Researcher: The target is the divalent-cation tolerance protein CutA: MRYIFVYITIPTKKEAEKIAKHLLKKHLIACANIFPVGSFYWWKNEIEKSREFVLIGKTVEKNYARIAGEVEKIHSYSTPCVVKLPAEFNKNFGRWLIGEINR

The starting binder is this antibody Fv: VH: QVQLVQSGAEVKKPGSSVKVSCKASGYTFTDHFLSWVRQAPGQGLEYLGIIIIKIDLENYNEKFKGRVTITADKSTSTAYMELSSLRSEDTAVYYCARDDYSKDGGWQPGAVWGQGTMVTVSS VL: DVVMTQSPLSLPVTLGQPASISCRSSQSLVDRGGNTLLYWFQQRPGQSPRRLIYKVSNLDSGVPDRFSGSGSGTDFTLKISRVEAEDVGVYYCMQSLQHPHTFGQGTKLEIK

Where do they meet?

Modeller: The site spans target helix residues K14 to H22 and E72 to I74, the loop from H75 to P80, and the area around W43. Binder residues carry HC or LC, for heavy or light chain, and are numbered sequentially along each chain; unlabelled residues are the target's. CDR-H2 lies against the helices, while CDR-H3 and CDR-L1 hydrogen-bond to the loop. All structures and binding effects here, however plausible, are computed rather than measured.

Researcher: The first step combines HC Y101F, LC S28A and LC G33R. Does it tighten or loosen the modelled complex?

Modeller: It loosens it. Originally, HC Y101 grazes E72 and K73, LC S28 grazes W43 and K44, and LC G33 just reaches T79. The variant cannot be placed reliably, and no single mutation can be blamed.

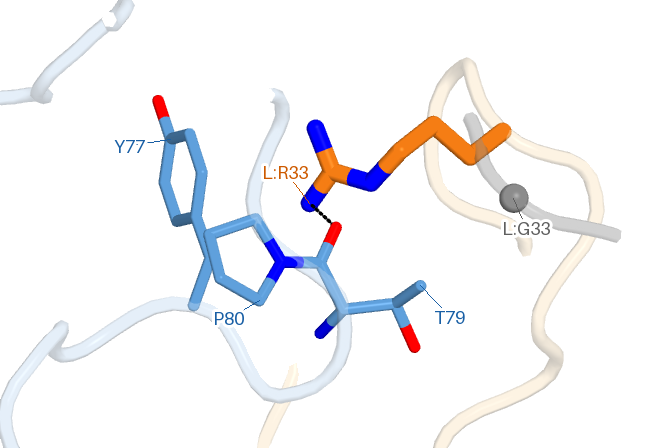
LC G33R near Y77, T79 and P80, with the old side chain gray, the new one orange and target residues blue. Dashes in these pictures mark polar contacts in a single prediction; the text follows the consensus of the predictions, so the two can differ.

Researcher: Is HC I52M, in CDR-H2, harmful or helpful?

Modeller: Harmful, by prediction. The isoleucine rests against I74 and S76. Methionine leaves the pose uncertain, so I can only infer that a compact, branched side chain fits better than a long, flexible one.

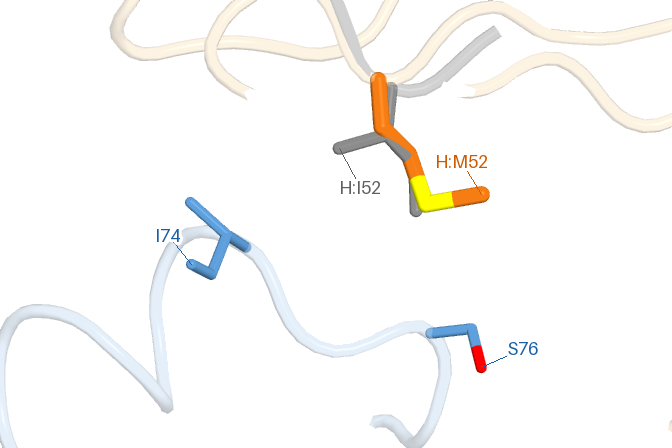
HC I52M beside target I74 and S76.

Researcher: What does HC W107L, in CDR-H3, do to binding?

Modeller: Predicted binding weakens. Tryptophan lies against S76 and hydrogen-bonds to the backbone of H75 and S76. No dependable pose emerges with leucine, which may miss both the broad ring and its NH donor.

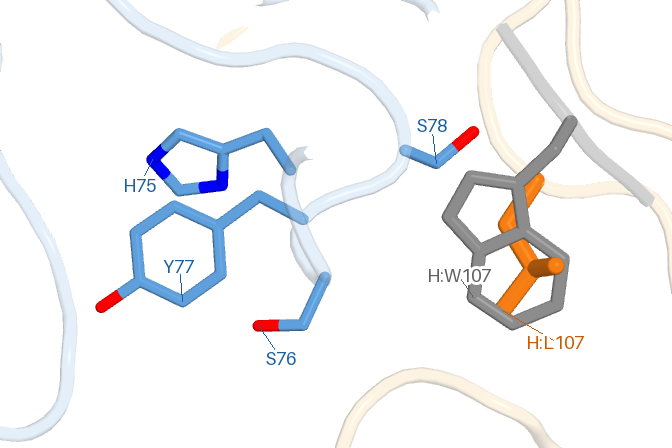
HC W107L laid onto the earlier pose, with target H75 to S78.

Researcher: Does HC I55V make the complex tighter or looser?

Modeller: Looser, in the model, so the starting design remains the running best. This CDR-H2 isoleucine nestles against K18, H22 and I74, and its backbone bonds to K18. Valine, one carbon smaller, may underfill that space, though its placement is unclear.

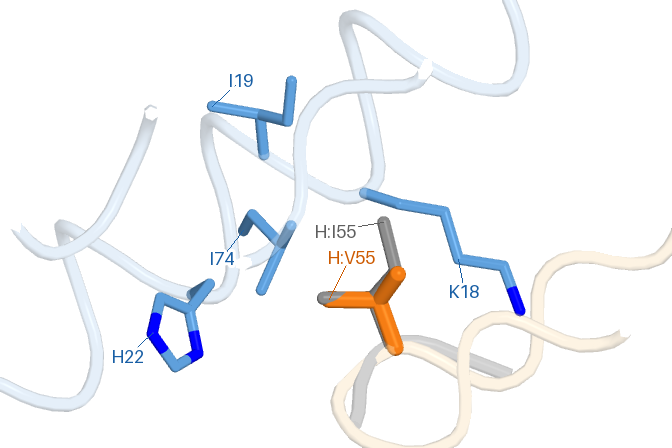
HC I55V among target K18, I19, H22 and I74.

Researcher: Does HC F33R, in CDR-H1, hurt or help?

Modeller: It is predicted to help, and becomes the running best. Phenylalanine leans on I74, whereas arginine hydrogen-bonds to the backbone of K73 and H75. Carbonyls at a helix end often lack partners, which probably suits arginine's charged donors. Elsewhere, LC D31 gains a bond to S78, and HC I52 loses touch with S76.

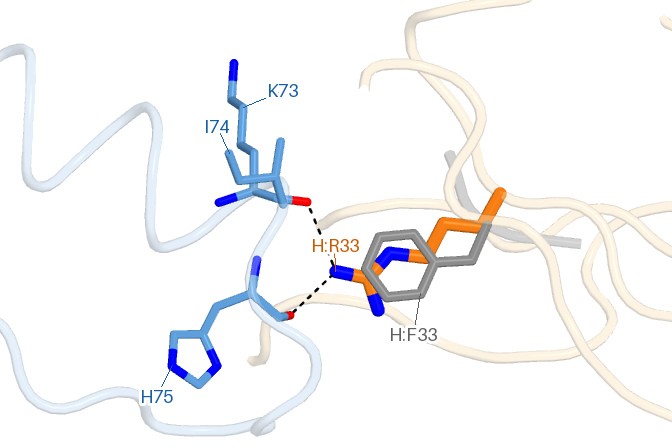
HC F33R beside target K73, I74 and H75.

Researcher: What consequence does HC D104G have?

Modeller: Essentially none for computed binding, so it is not kept. Neither aspartate nor glycine at this CDR-H3 position makes lasting contact with the target.

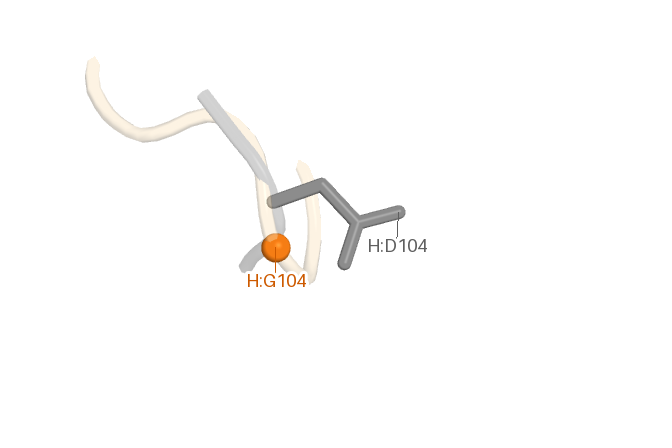
HC D104G, with no target residue close enough to draw.

Researcher: Does HC I55L tighten or loosen the complex?

Modeller: It loosens the modelled complex. Leucine keeps K18 and I74 but trades H22 for I19. A bond from its backbone to K18 and renewed contact between HC I52 and S76 evidently do not compensate. Since the two side chains are isomers, shape seems to matter here.

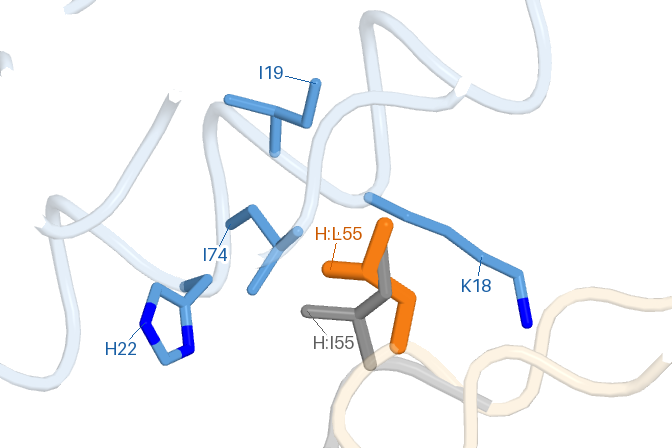
HC I55L among target K18, I19, H22 and I74.

Researcher: Is LC D31Q, in CDR-L1, harmful or helpful?

Modeller: Very harmful, the prediction says. Aspartate hydrogen-bonds to S78 and T79, while the glutamine variant has no trustworthy pose. A short, charged acceptor plausibly matches these hydroxyl-bearing residues better than a longer, neutral amide.

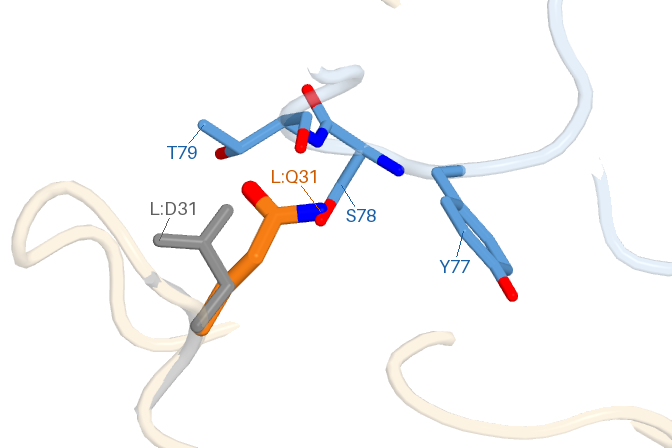
LC D31Q laid onto the earlier pose, with target Y77, S78 and T79.

Researcher: How does HC I55D affect binding?

Modeller: Expected binding becomes far weaker. Isoleucine's fit against K18, H22 and I74 gives way to an unresolved pose. Burying a carboxylate on that largely nonpolar surface is probably costly, even with a lysine nearby.

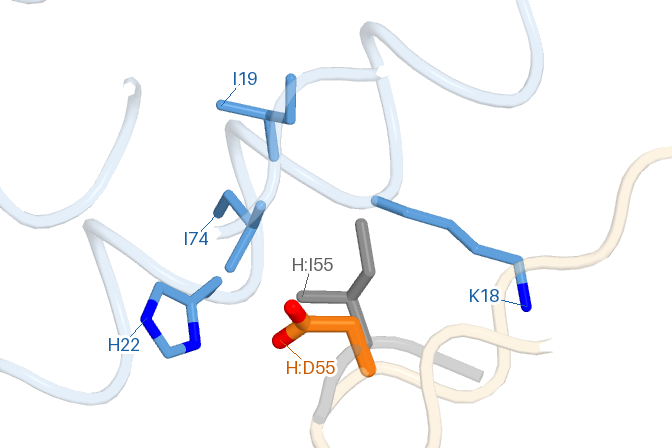
HC I55D laid onto the earlier pose, with target K18, I19, H22 and I74.

Researcher: Is the complex tighter or looser with LC R32G?

Modeller: Looser, as computed. Arginine only skims Y77 and T79, and glycine holds no contact. HC I52 gains S76, LC Q27 gains W43, and the LC S26 backbone bonds to K44, but LC D31 loses its bond to S78. Glycine may let CDR-L1 shift out of a useful position.

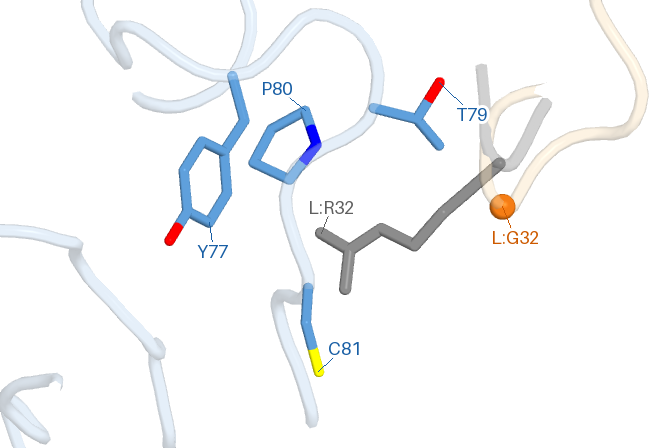
LC R32G near target Y77, T79, P80 and C81.

Researcher: Does HC Q108K, in CDR-H3, harm or help?

Modeller: It helps in the prediction and joins HC F33R in the running best. Neither glutamine nor lysine steadily touches the target, so the contacts do not explain the gain.

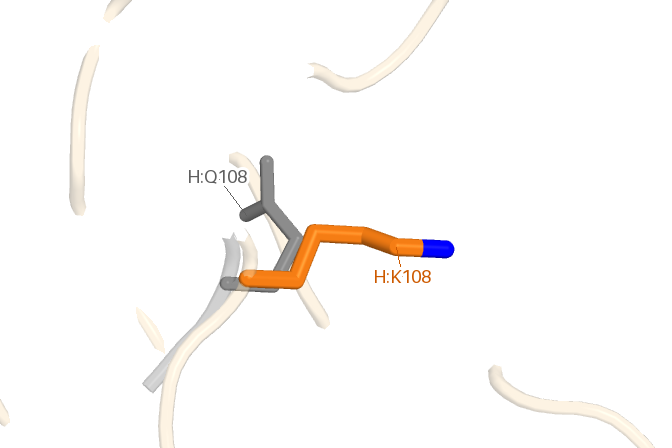
HC Q108K, with no target residue near enough to show.

Researcher: What follows for binding from LC Q98K, in CDR-L3?

Modeller: Modelled binding is about unchanged, and the running best stands. Glutamine has no stable contact, and lysine merely brushes W43.

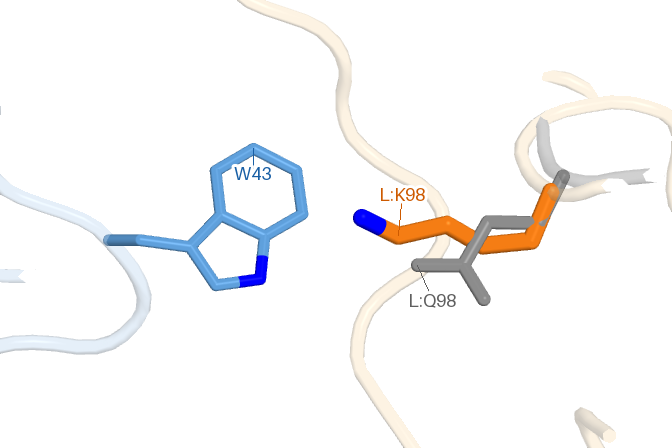
LC Q98K beside target W43.

Researcher: Does HC R33H tighten or loosen the complex?

Modeller: The predicted complex loosens. Arginine's bonds to the K73 and H75 backbone give way to a faint touch on K73, probably because histidine lacks the reach. LC R32 also loses a bond that it makes to the T79 backbone in the running best.

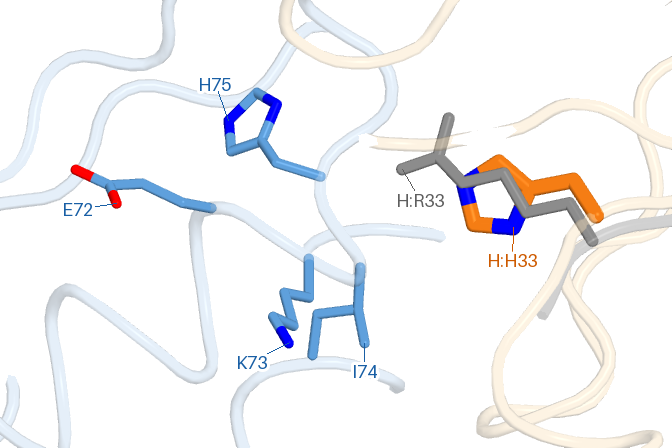
HC R33H near target E72 to H75.

Researcher: Is HC D56N harmful or helpful?

Modeller: Apparently neither, in the model, so it is left out. Both residues bond to K18 through their own backbone, which may explain why the side chain's charge matters little.

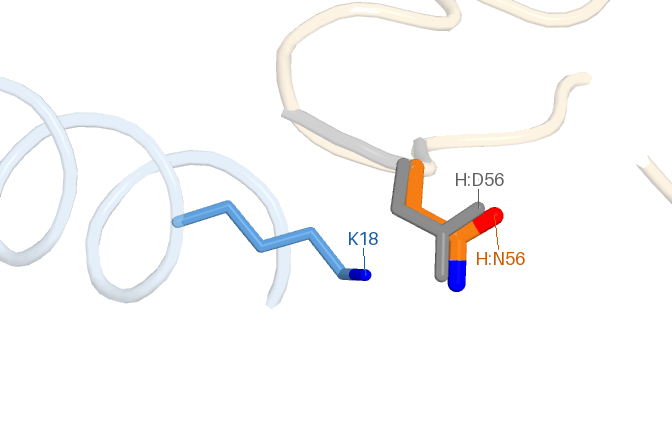
HC D56N beside target K18.

Researcher: What do LC S28A, LC N35K and LC Q98K do together?

Modeller: Predicted binding strengthens, and all three enter the running best. Where LC N35 only grazes T79, lysine hydrogen-bonds to T79 and the S78 backbone. LC A28 skims W43 and K44 just as serine does, and LC K98 adds a light touch on W43. The longer donor at LC 35 is a tempting explanation, especially as LC Q98K alone is neutral, but no step isolates it.

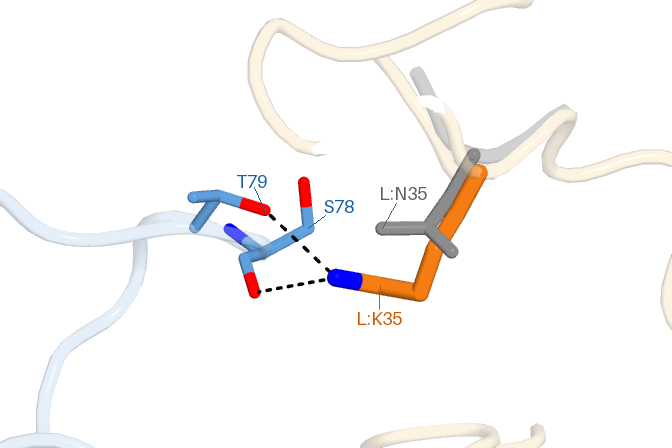
LC N35K beside target S78 and T79.

Researcher: On this background, is the complex tighter or looser with HC R33H?

Modeller: Looser again, by computation. Histidine scarcely reaches K73, and the bonds to the K73 and H75 backbone vanish. LC R32 loses both its bond and its packing with T79, suggesting that the effect spreads across chains.

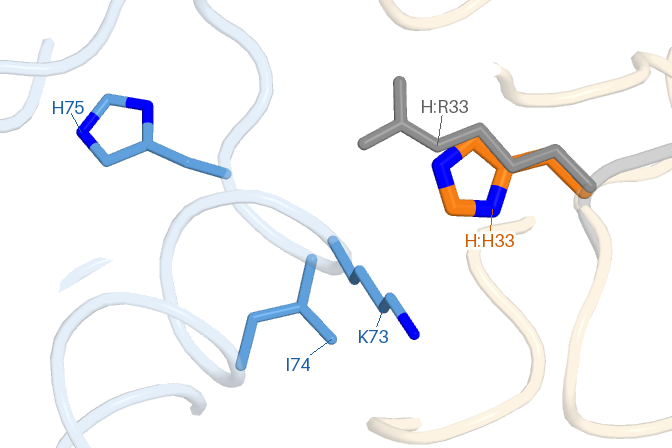
HC R33H near target K73, I74 and H75.

Researcher: Does HC R33K hurt or help?

Modeller: It is predicted to hurt. Lysine keeps the bond to the H75 backbone but not to K73. HC I52 gains S76, HC W107 bonds to the E72 backbone and LC A28 settles on W43, yet LC D31 loses its S78 bond and LC R32 its hold on T79. Positive charge alone seems insufficient; arginine's forked tip can bridge neighbouring carbonyls.

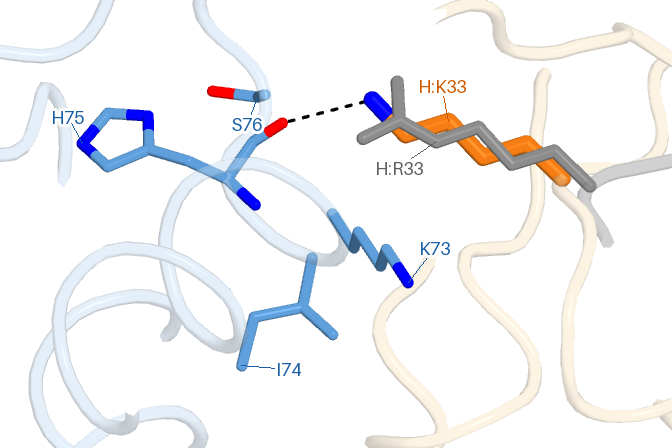
HC R33K near target K73 to S76.

Researcher: What consequence does HC Y101F have by itself?

Modeller: Computed binding weakens, so tyrosine stays. Both rings lie against K73, but with phenylalanine HC R33 loses its bond to the K73 backbone, and LC R32 its packing against T79. The hydroxyl may help organize the interface indirectly.

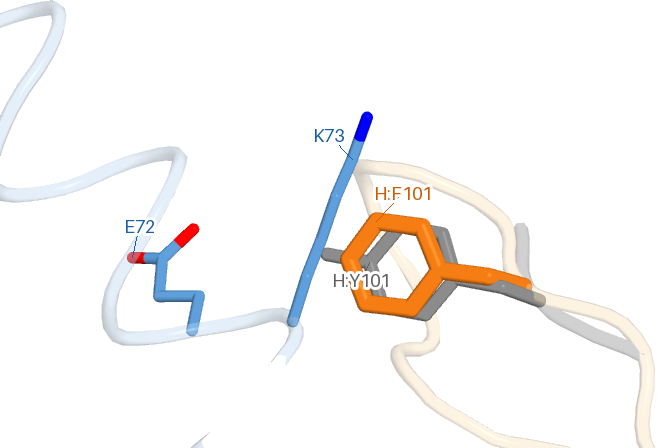
HC Y101F beside target E72 and K73.

Researcher: Which design is best overall?

Modeller: The one carrying HC F33R, HC Q108K, LC S28A, LC N35K and LC Q98K. It is predicted to bind far better than the start, with moderate confidence in its interface.

Its sequence is: VH: QVQLVQSGAEVKKPGSSVKVSCKASGYTFTDHRLSWVRQAPGQGLEYLGIIIIKIDLENYNEKFKGRVTITADKSTSTAYMELSSLRSEDTAVYYCARDDYSKDGGWKPGAVWGQGTMVTVSS VL: DVVMTQSPLSLPVTLGQPASISCRSSQALVDRGGKTLLYWFQQRPGQSPRRLIYKVSNLDSGVPDRFSGSGSGTDFTLKISRVEAEDVGVYYCMQSLKHPHTFGQGTKLEIK

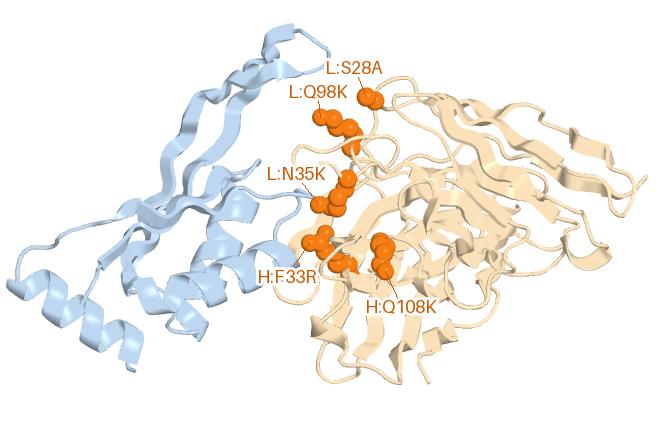
The whole final complex, target pale blue and binder pale orange, with side chains that differ from the start as orange spheres.

Researcher: What does this target want from a binder?

Modeller: At the helices, the predictions favor well-shaped hydrophobic side chains: isoleucine at HC 52 against I74, and at HC 55 against K18, H22 and I74. Packing by HC K54 and HC L57 and a salt bridge from HC E58 to K14 surround them, though no step probes these.

Around K73 and H75, they favor arginine at HC 33 bonding to the target backbone, with tyrosine at HC 101 and tryptophan at HC 107 against K73. At S78 and T79, they favor hydrogen bonding from LC D31, LC R32 and possibly LC K35. Lysine at HC 108 is preferred without a clear structural reason.

The changes to avoid most, on these predictions, are aspartate at HC 55 and glutamine at LC 31. Glycine at LC 32 and leucine at HC 107 also fare worse, as do seemingly mild swaps: valine or leucine at HC 55, methionine at HC 52, lysine or histidine at HC 33, and phenylalanine at HC 101.